Antibody Fv design against a putative transcriptional regulator

Target, a putative transcriptional regulator from unclassified Candidatus Bathyarchaeota: MIRVIESLLQGLHGPIILWLLRQAPLHGYGLMKELSRLTGRNLGPSIVYPFLHRLEENDLVESIWVRHEGRSRRYYSLTKKGEALLKRIRYLFHNRLSEVLNDFLSEESS

Starting Fv, with heavy (HC) and light (LC) chains each numbered sequentially: VH: QVQLVQSGAEVKKPGASVKVSCKAFGYDFAEHALHWVRQAPGQGLEWVGWIFPIIAKARYAQKFQGRVTMTRDTSISTAYMELSRLRSDDTAVYYCARMKSIKTPNLDSWGQGTMVTVSS VL: DIQMTQSPSSVSASVGDRVTIACQASQYIGNNLNWYQQRPGKAPQLLIYKASTLQSGVPSRFSGSGSGTDFTLTINSLQPEDFATYYCQQGLDIPYTFGGGTKLEIK

A model of the two together, with the target as the first chain:
């Protein structure tokens, strides 16, 4: 049973989405594709869009419909609250989880 | 091939504003972040900010917050940087530069630069 | 803000020499380190990204190494066109700060 690994990855979906949106606004398909690549999972709309909806409900991300080259796409970007949360997550990893994370990252066979 | 062509040199007095343009060729302008970087004479490179053109979302270095505005017109693939309340230490070459991919946050194509001189 | 420190500030070398340039970040940046070459009067050009990946068209005499906070650009067998100023830049978080530059001069 690999429930621990799946729970870890599922818990990281939010932080990873915030991290991606720090670099650039992305449409939902772009987020799905990048999140799947980074986690090694095939994450589809049924997982990613409800999660994006929850982030938007909590004012961590915002979205706008944009028509470009004959397509309409919904682009997501960080709010100020989302940026602040990402900064707190970075602090947590750097200052509270660092002993464990450094050990994980320093041992290739782990 | 990717090309960024900037507007010509500007001479301004302290307190004025300057608006530099950057016209993009050879890629989908709307879908890629465009950065602005400056270089004072004889000095190093300083990041000013970036814009993501499709939604006109911009971020600025704290030093420039309140004085810089980055905009764009996607219909002519052109980005703009406006710097207000100019001081003599704003004298620099201002570059626009493209970031191709979120995966590789680097500046893979640069404009030729626009010299802005601020003098009394 | 993440500070980037380059050393040395200048280097004198001859054609055919091997040169190394160091760059240090004030905090962990993983492999998010870019190197640029700037010839006099020209815009910078990307040489290396992700610490060690050569940009397309860059000669193999250029290489990058390091991770975390300490990085090195190496130029093997210097050519006349390599005499320029080199900048590192962190690509982790805004502001995307640059190192102070290293001017490579002909001896």
């Amino acid at each position: 049973m690999i429930r621990v690994i799946e729970s870890l990855l599922q818990g990281l979906h939010g932080p990873i989405i915030l991290w991606l949106l720090r670099q650039a606004p992305l449409h939902g398909y772009g987020l799905m594709k990048e999140l799947s690549r980074l986690t090694g999972r095939n994450l589809g709309p049924s997982i990613v869009y409800p999660f994006l909806h929850r982030l938007e409900e909590n004012d961590l991300v915002e979205s706008i419909w944009v028509r470009h080259e004959g397509r309409s796409r919904r682009y997501y970007s960080l709010t100020k609250k989302g940026e602040a949360l990402l900064k707190r997550i970075r602090y947590l990893f750097h200052n509270r989880l660092s002993e464990v994370l450094n050990d994980f990252l320093s041992e290739e066979s782990s | 091939q990717v090309q960024l062509v900037q507007s010509g040199a500007e001479v301004k007095k302290p307190g004025a504003s300057v608006k530099v343009s950057c016209k993009a060729f050879g890629y989908d302008f709307a879908e890629h972040a465009l950065h602005w970087v400056r270089q004072a004479p004889g000095q190093g490179l300083e990041w000013v900010g970036w814009i993501f053109p499709i939604i006109a979302k911009a971020r600025y270095a704290q030093k420039f917050q309140g004085r810089v505005t980055m905009t764009r017109d996607t219909s002519i693939s052109t980005a703009y940087m406006e710097l207000s309340r100019l001081r003599s230490d704003d004298t620099a070459v201002y570059y626009c530069a493209r970031m191709k991919s979120i995966k590789t946050p680097n500046l893979d194509s640069w404009g030729q630069g626009t010299m802005v001189t601020v003098s009394s | 803000d993440i500070q980037m420190t380059q050393s040395p500030s200048s280097v004198s070398a001859s054609v055919g020499d091997r040169v190394t340039i160091a760059c240090q970040a004030s905090q962990y940046i993983g492999n998010n380190l870019n190197w640029y070459q700037q010839r006099p009067g020209k815009a910078p050009q990307l040489l290396i990204y992700k610490a060690s990946t050569l940009q397309s068209g860059v000669p193999s005499r250029f290489s990058g190494s390091g991770s975390g906070t300490d990085f090195t650009l190496t130029i093997n067998s210097l050519q006349p066109e390599d005499f320029a100023t080199y900048y590192c830049q962190q690509g982790l978080d805004i502001p995307y700060t640059f190192g102070g530059g290293t001017k490579l001069e002909i001896k």

All structures and binding changes here came from a computer model's predictions, and none was measured.

1. Introduced into the starting binder, HC Phe52Leu was a predicted setback for binding. In CDR-H2, the phenylalanine lay against target Pro25 and Tyr75, and leucine reached both as well. However, HC Lys57 lost its hold on target Ser77 and Leu78, while new polar contacts formed elsewhere. A flat ring may suit the proline and tyrosine better than a branched chain does. The starting design remained the baseline.

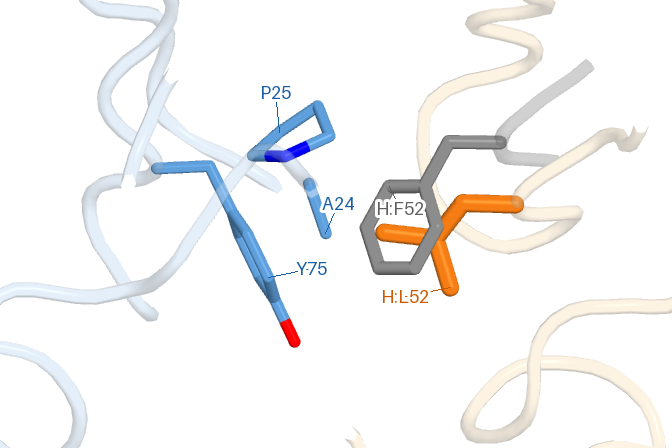
HC Phe52Leu, with the old side chain in gray, the new one in orange, and target Ala24, Pro25 and Tyr75 in blue. Dashes in these pictures mark polar contacts in a single prediction; a bond that most other predictions lack is treated as absent in the text.

2. LC Tyr96Phe was expected to leave the strength of the complex about unchanged. This CDR-L3 tyrosine had no consistent contact, whereas phenylalanine settled against target Gln23, as did HC Met99 and HC Pro105. Meanwhile HC Trp50 came away from target Gln23 and Ala24, so the gains and losses may have cancelled.

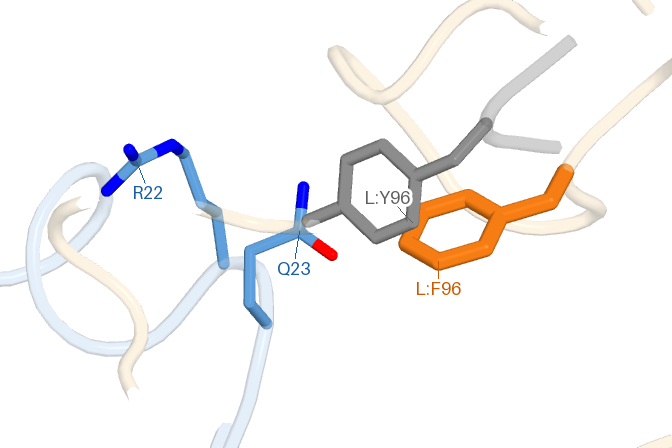
LC Tyr96Phe beside target Arg22 and Gln23.

3. For HC Lys57Leu, the predicted change in binding was essentially nil. The CDR-H2 lysine had rested on target Pro25 and Ser77, formed a salt bridge with Glu62, and hydrogen-bonded to Ser77 and the Leu78 backbone. Leucine kept only the Pro25 contact, which suggests that those polar links added little net benefit, or that nonpolar packing could replace them.

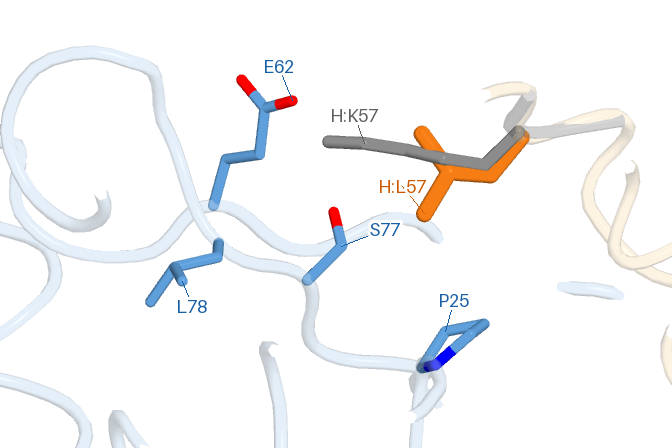
HC Lys57Leu with target Pro25, Glu62, Ser77 and Leu78.

4. In this binder, LC Leu92Phe was modelled as a neutral change for binding. The CDR-L3 leucine had no lasting contact with the target, and the larger ring only grazed target Trp19 and Gln23. It probably buried too little extra surface to matter.

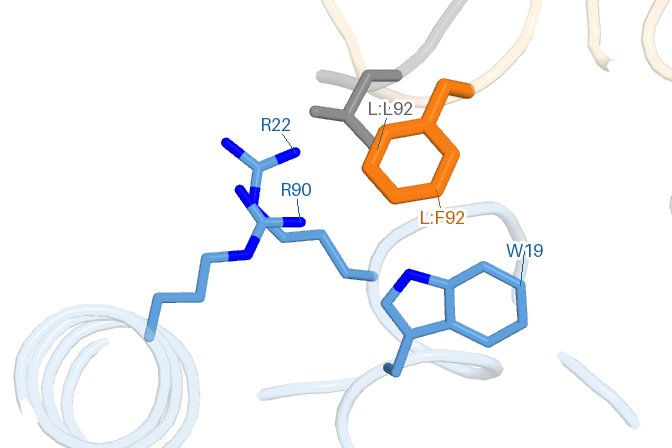
LC Leu92Phe near target Trp19, Arg22 and Arg90.

5. HC Lys103Ala was expected to make the complex neither stronger nor weaker. In CDR-H3, the lysine lay along target Glu34 and Arg37, with its positive charge close to the arginine's. Alanine removed that charge and still touched Arg37, but gave up Glu34, and HC Lys57 lost its hydrogen bond to target Ser77. Relieving the repulsion this way was apparently not enough, and the baseline was still the starting design.

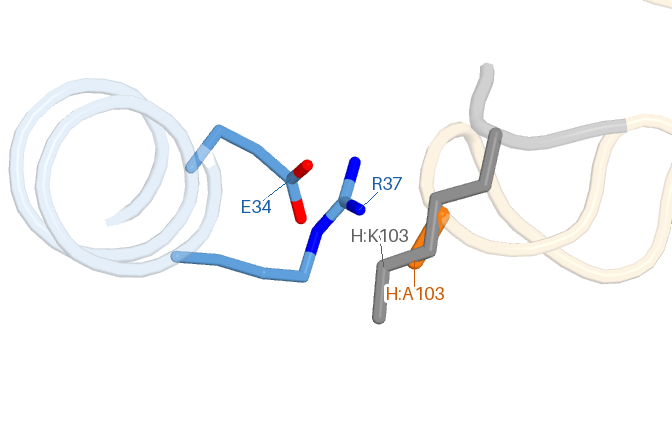
HC Lys103Ala with target Glu34 and Arg37.

6. With HC Lys103Glu, predicted binding increased. The glutamate formed a salt bridge with target Lys33, although it also sat near the negative Glu34. Elsewhere, HC Glu31 paired with target Arg73, and both LC Asp93 and the LC Ile94 backbone hydrogen-bonded to target Gln23, while HC Lys57 lost its bond to target Ser77. Since alanine had been neutral, the benefit probably came from adding a negative charge beside this partly basic helix. This mutant became the baseline.

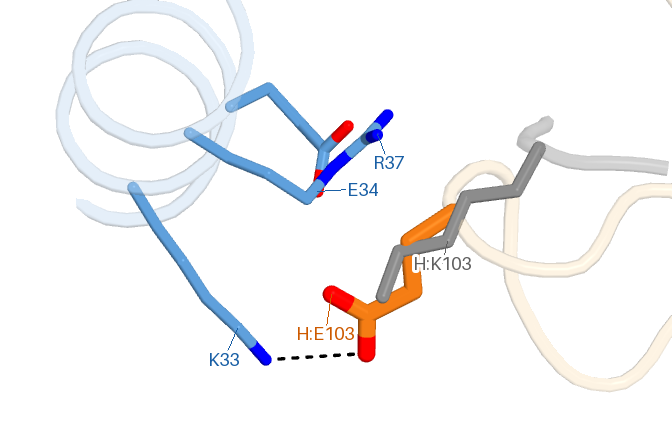
HC Lys103Glu with target Lys33, Glu34 and Arg37.

7. Added to the new baseline, HC Ala58Thr was predicted to be neutral for binding. Neither side chain at this CDR-H2 position engaged the target consistently. HC Ile102 picked up target Leu20 and the LC Ile94 backbone lost its bond to target Gln23, with no evident net effect. The change was not kept.

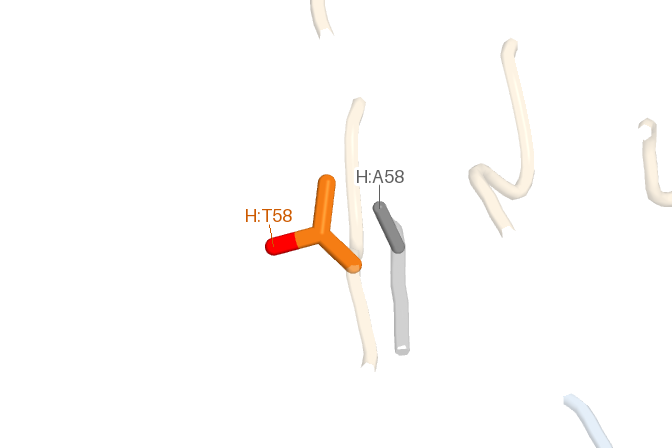
HC Ala58Thr, with no target residue near enough to be drawn.

8. HC Phe52Leu, now alongside HC Glu103, was expected to weaken the complex. Leucine again kept the contacts with target Pro25 and Tyr75, and nothing was lost elsewhere, so the contacts alone did not explain the result. Seeing the same outcome in both backgrounds strengthened the inference that the aromatic ring fits this spot better.

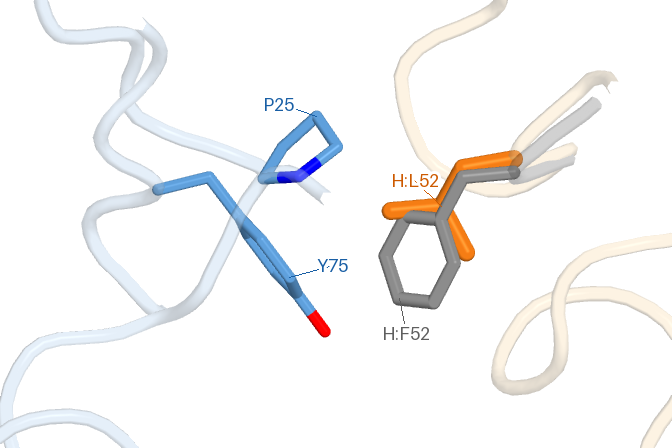
HC Phe52Leu against target Pro25 and Tyr75.

9. For HC Lys57Asn, computed binding decreased. In this baseline the lysine leaned on target Pro25 and Ser77, and asparagine reached only Pro25. The LC Ile94 backbone also lost its bond to target Gln23. Leucine had given up Ser77 without penalty, albeit in the earlier background, so the trouble may have been asparagine's short, polar side chain.

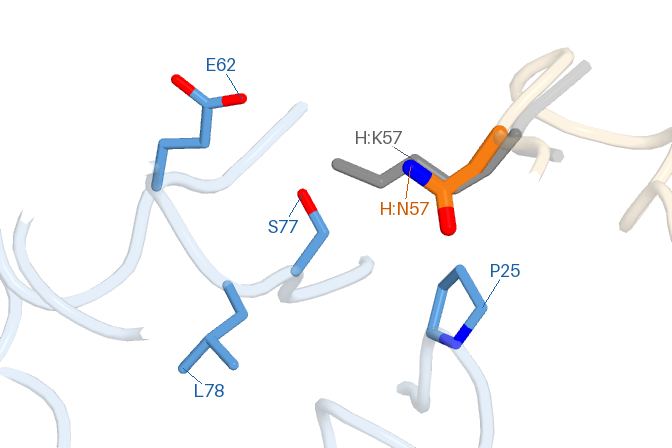
HC Lys57Asn near target Pro25, Glu62, Ser77 and Leu78.

10. Placed in the same baseline, HC Lys57Ser was a setback for predicted binding. Serine also touched only target Pro25, and the hydrogen bonds from LC Asp93 and LC Ile94 to target Gln23 disappeared. Taken together, the HC 57 mutants suggested a need for nonpolar bulk, which either leucine or the carbon stem of lysine can supply.

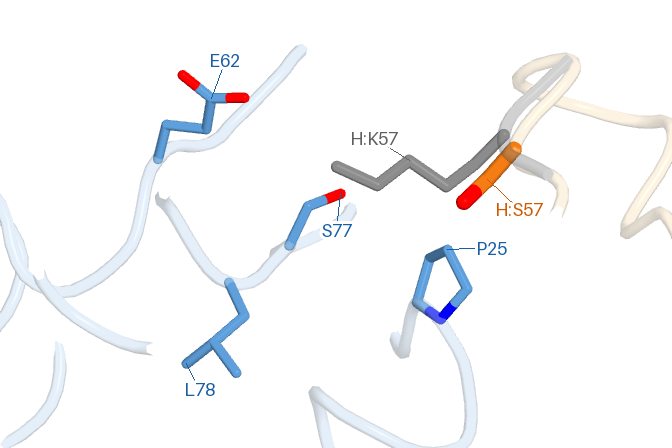
HC Lys57Ser with target Pro25, Glu62, Ser77 and Leu78.

11. HC Ile102Phe was expected to loosen the complex. The CDR-H3 isoleucine nestled among target Gln23, Leu26 and Glu34, but phenylalanine kept only Leu26. CDR-L3 also lost hydrogen bonds to target Arg22 and Gln23. The rigid ring was probably too bulky for this site, disturbing the neighbouring light-chain contacts.

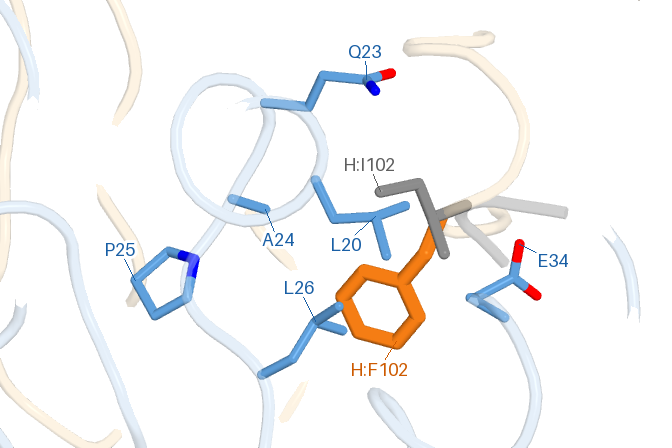
HC Ile102Phe among target Leu20, Gln23, Ala24, Pro25, Leu26 and Glu34.

12. For LC Tyr96Phe, this time with HC Glu103 present, predicted binding fell. The tyrosine only brushed target Gln23, and phenylalanine made no consistent contact. LC Asp93 and LC Ile94 lost their bonds to target Gln23, and HC Ile102 left target Glu34. The hydroxyl may have supported a polar network that the starting design lacked, which would explain why removing it had earlier been harmless.

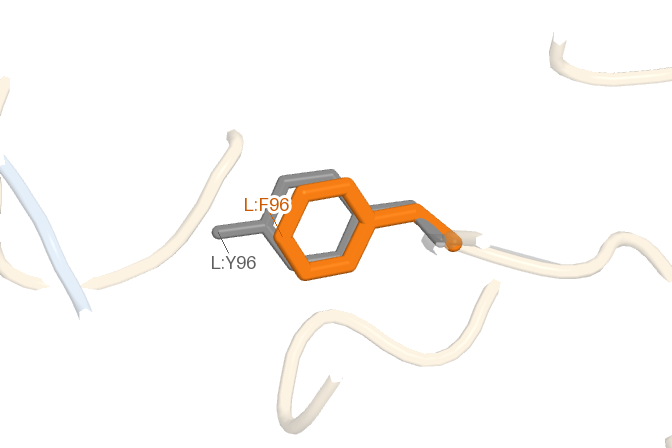
LC Tyr96Phe, with the old binder overlaid on the new pose and no target residue close enough to show.

13. Introduced into this binder, LC Leu92Asn was a predicted step backward for binding. In this baseline the leucine rested on target Trp19, whereas asparagine merely skimmed Trp19 and Gln23. LC Tyr96 gained a hydrogen bond to target Gln23 and HC Ile102 reached target Leu20, but these apparently did not repay the loss of hydrophobic cover on the tryptophan.

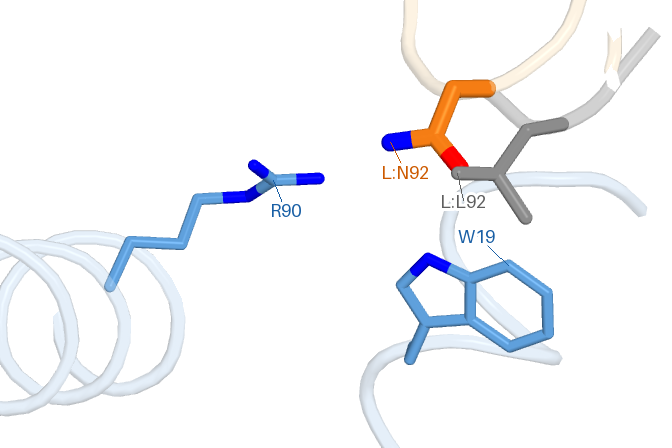
LC Leu92Asn beside target Trp19 and Arg90.

14. HC Glu31His was expected to weaken the complex. The CDR-H1 glutamate touched target His68, formed a salt bridge with Arg73 and hydrogen-bonded to Tyr75. Histidine, which cannot supply that negative charge, kept only the Tyr75 bond. Among other shifts, HC Asp28 lost its bond to target His68 and HC Phe52 slipped off target Tyr75. The acid may therefore have helped to position its neighbours too.

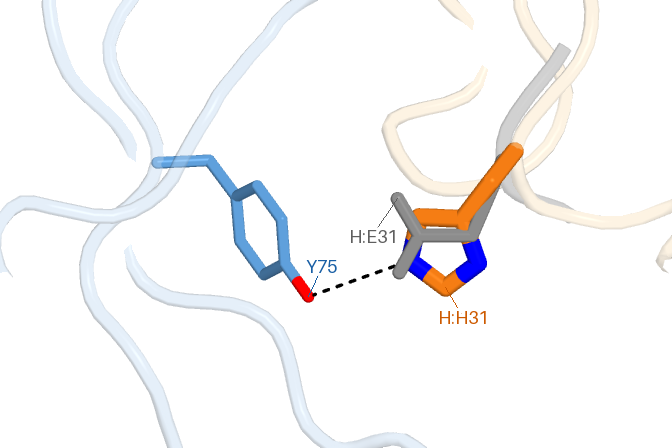
HC Glu31His beside target Tyr75, with the old binder overlaid on the new pose.

15. With HC Glu103His, modelled binding went down. Histidine lay against target Glu34 and Arg37 and hydrogen-bonded to both, but the salt bridge to Lys33 was gone. So were the links from HC Glu31 to target Arg73 and from LC Asp93 to target Gln23. In line with the lysine and alanine results, negative charge seemed to matter more here than close contact. HC Glu103 stayed.

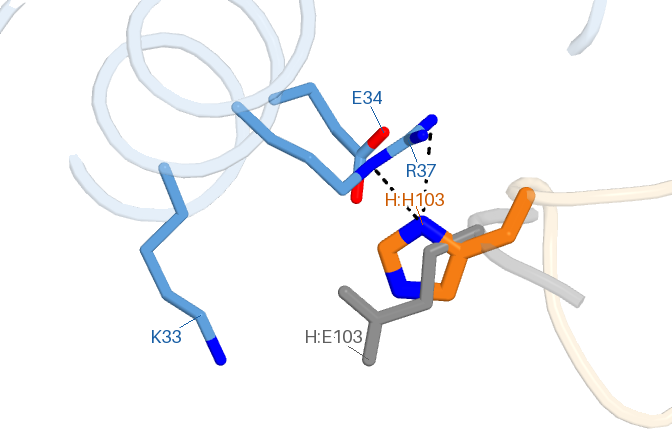
HC Glu103His with target Lys33, Glu34 and Arg37.

16. Added to the baseline, HC Pro105Arg was a predicted improvement for binding. The CDR-H3 proline had made no consistent contact, while arginine stretched across to target Trp19 and Gln23. HC Trp50 gained a hydrogen bond to the backbone of target Gln23 and LC Asp93 closed against target Arg22, although LC Leu92 left target Trp19. The added reach seemed to outweigh placing a positive charge near target Arg37, and removing proline may also have freed the loop. The change was kept.

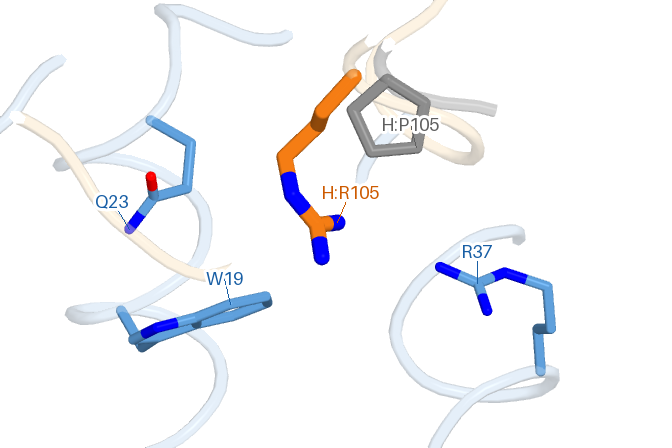
HC Pro105Arg with target Trp19, Gln23 and Arg37.

The best design overall was HC Lys103Glu/Pro105Arg. It was predicted to bind far better than the starting Fv, and its interface was modelled with confidence.

Final Fv: VH: QVQLVQSGAEVKKPGASVKVSCKAFGYDFAEHALHWVRQAPGQGLEWVGWIFPIIAKARYAQKFQGRVTMTRDTSISTAYMELSRLRSDDTAVYYCARMKSIETRNLDSWGQGTMVTVSS VL: DIQMTQSPSSVSASVGDRVTIACQASQYIGNNLNWYQQRPGKAPQLLIYKASTLQSGVPSRFSGSGSGTDFTLTINSLQPEDFATYYCQQGLDIPYTFGGGTKLEIK

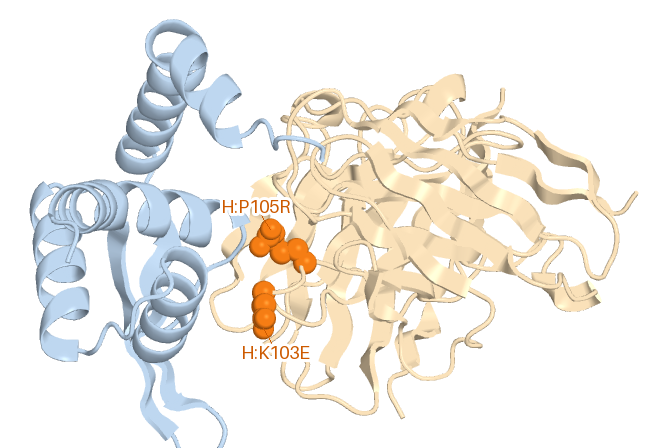
The whole final complex, with the target in pale blue, the binder in pale orange, and the HC Lys103Glu/Pro105Arg side chains as orange spheres.

Against this target, the predictions favored a nonpolar core in CDR-H2, where HC Trp50, Phe52, Ile54 and Ile55 covered the surface around target Ala24, Pro25, Val66 and Tyr75. They preferred an aromatic ring at HC 52 and a side chain with substantial hydrocarbon at HC 57. Around that core, the best model paired binder acids with target bases: HC Glu31 with target Arg73, LC Asp93 with target Arg22 and Arg90, and HC Glu103 with target Arg37, in place of its earlier partner Lys33. Near target Trp19 and Gln23, the favored residues were a compact isoleucine at HC 102, a long arginine at HC 105, a hydrophobic residue at LC 92 and tyrosine at LC 96.

The changes to avoid, by these predictions, were leucine at HC 52, short polar residues at HC 57 or LC 92, a bulky ring at HC 102, and histidine in place of the acid at HC 31 or HC 103. Once CDR-L3 was hydrogen-bonded to target Gln23, the predictions also favored leaving the hydroxyl of LC Tyr96 in place.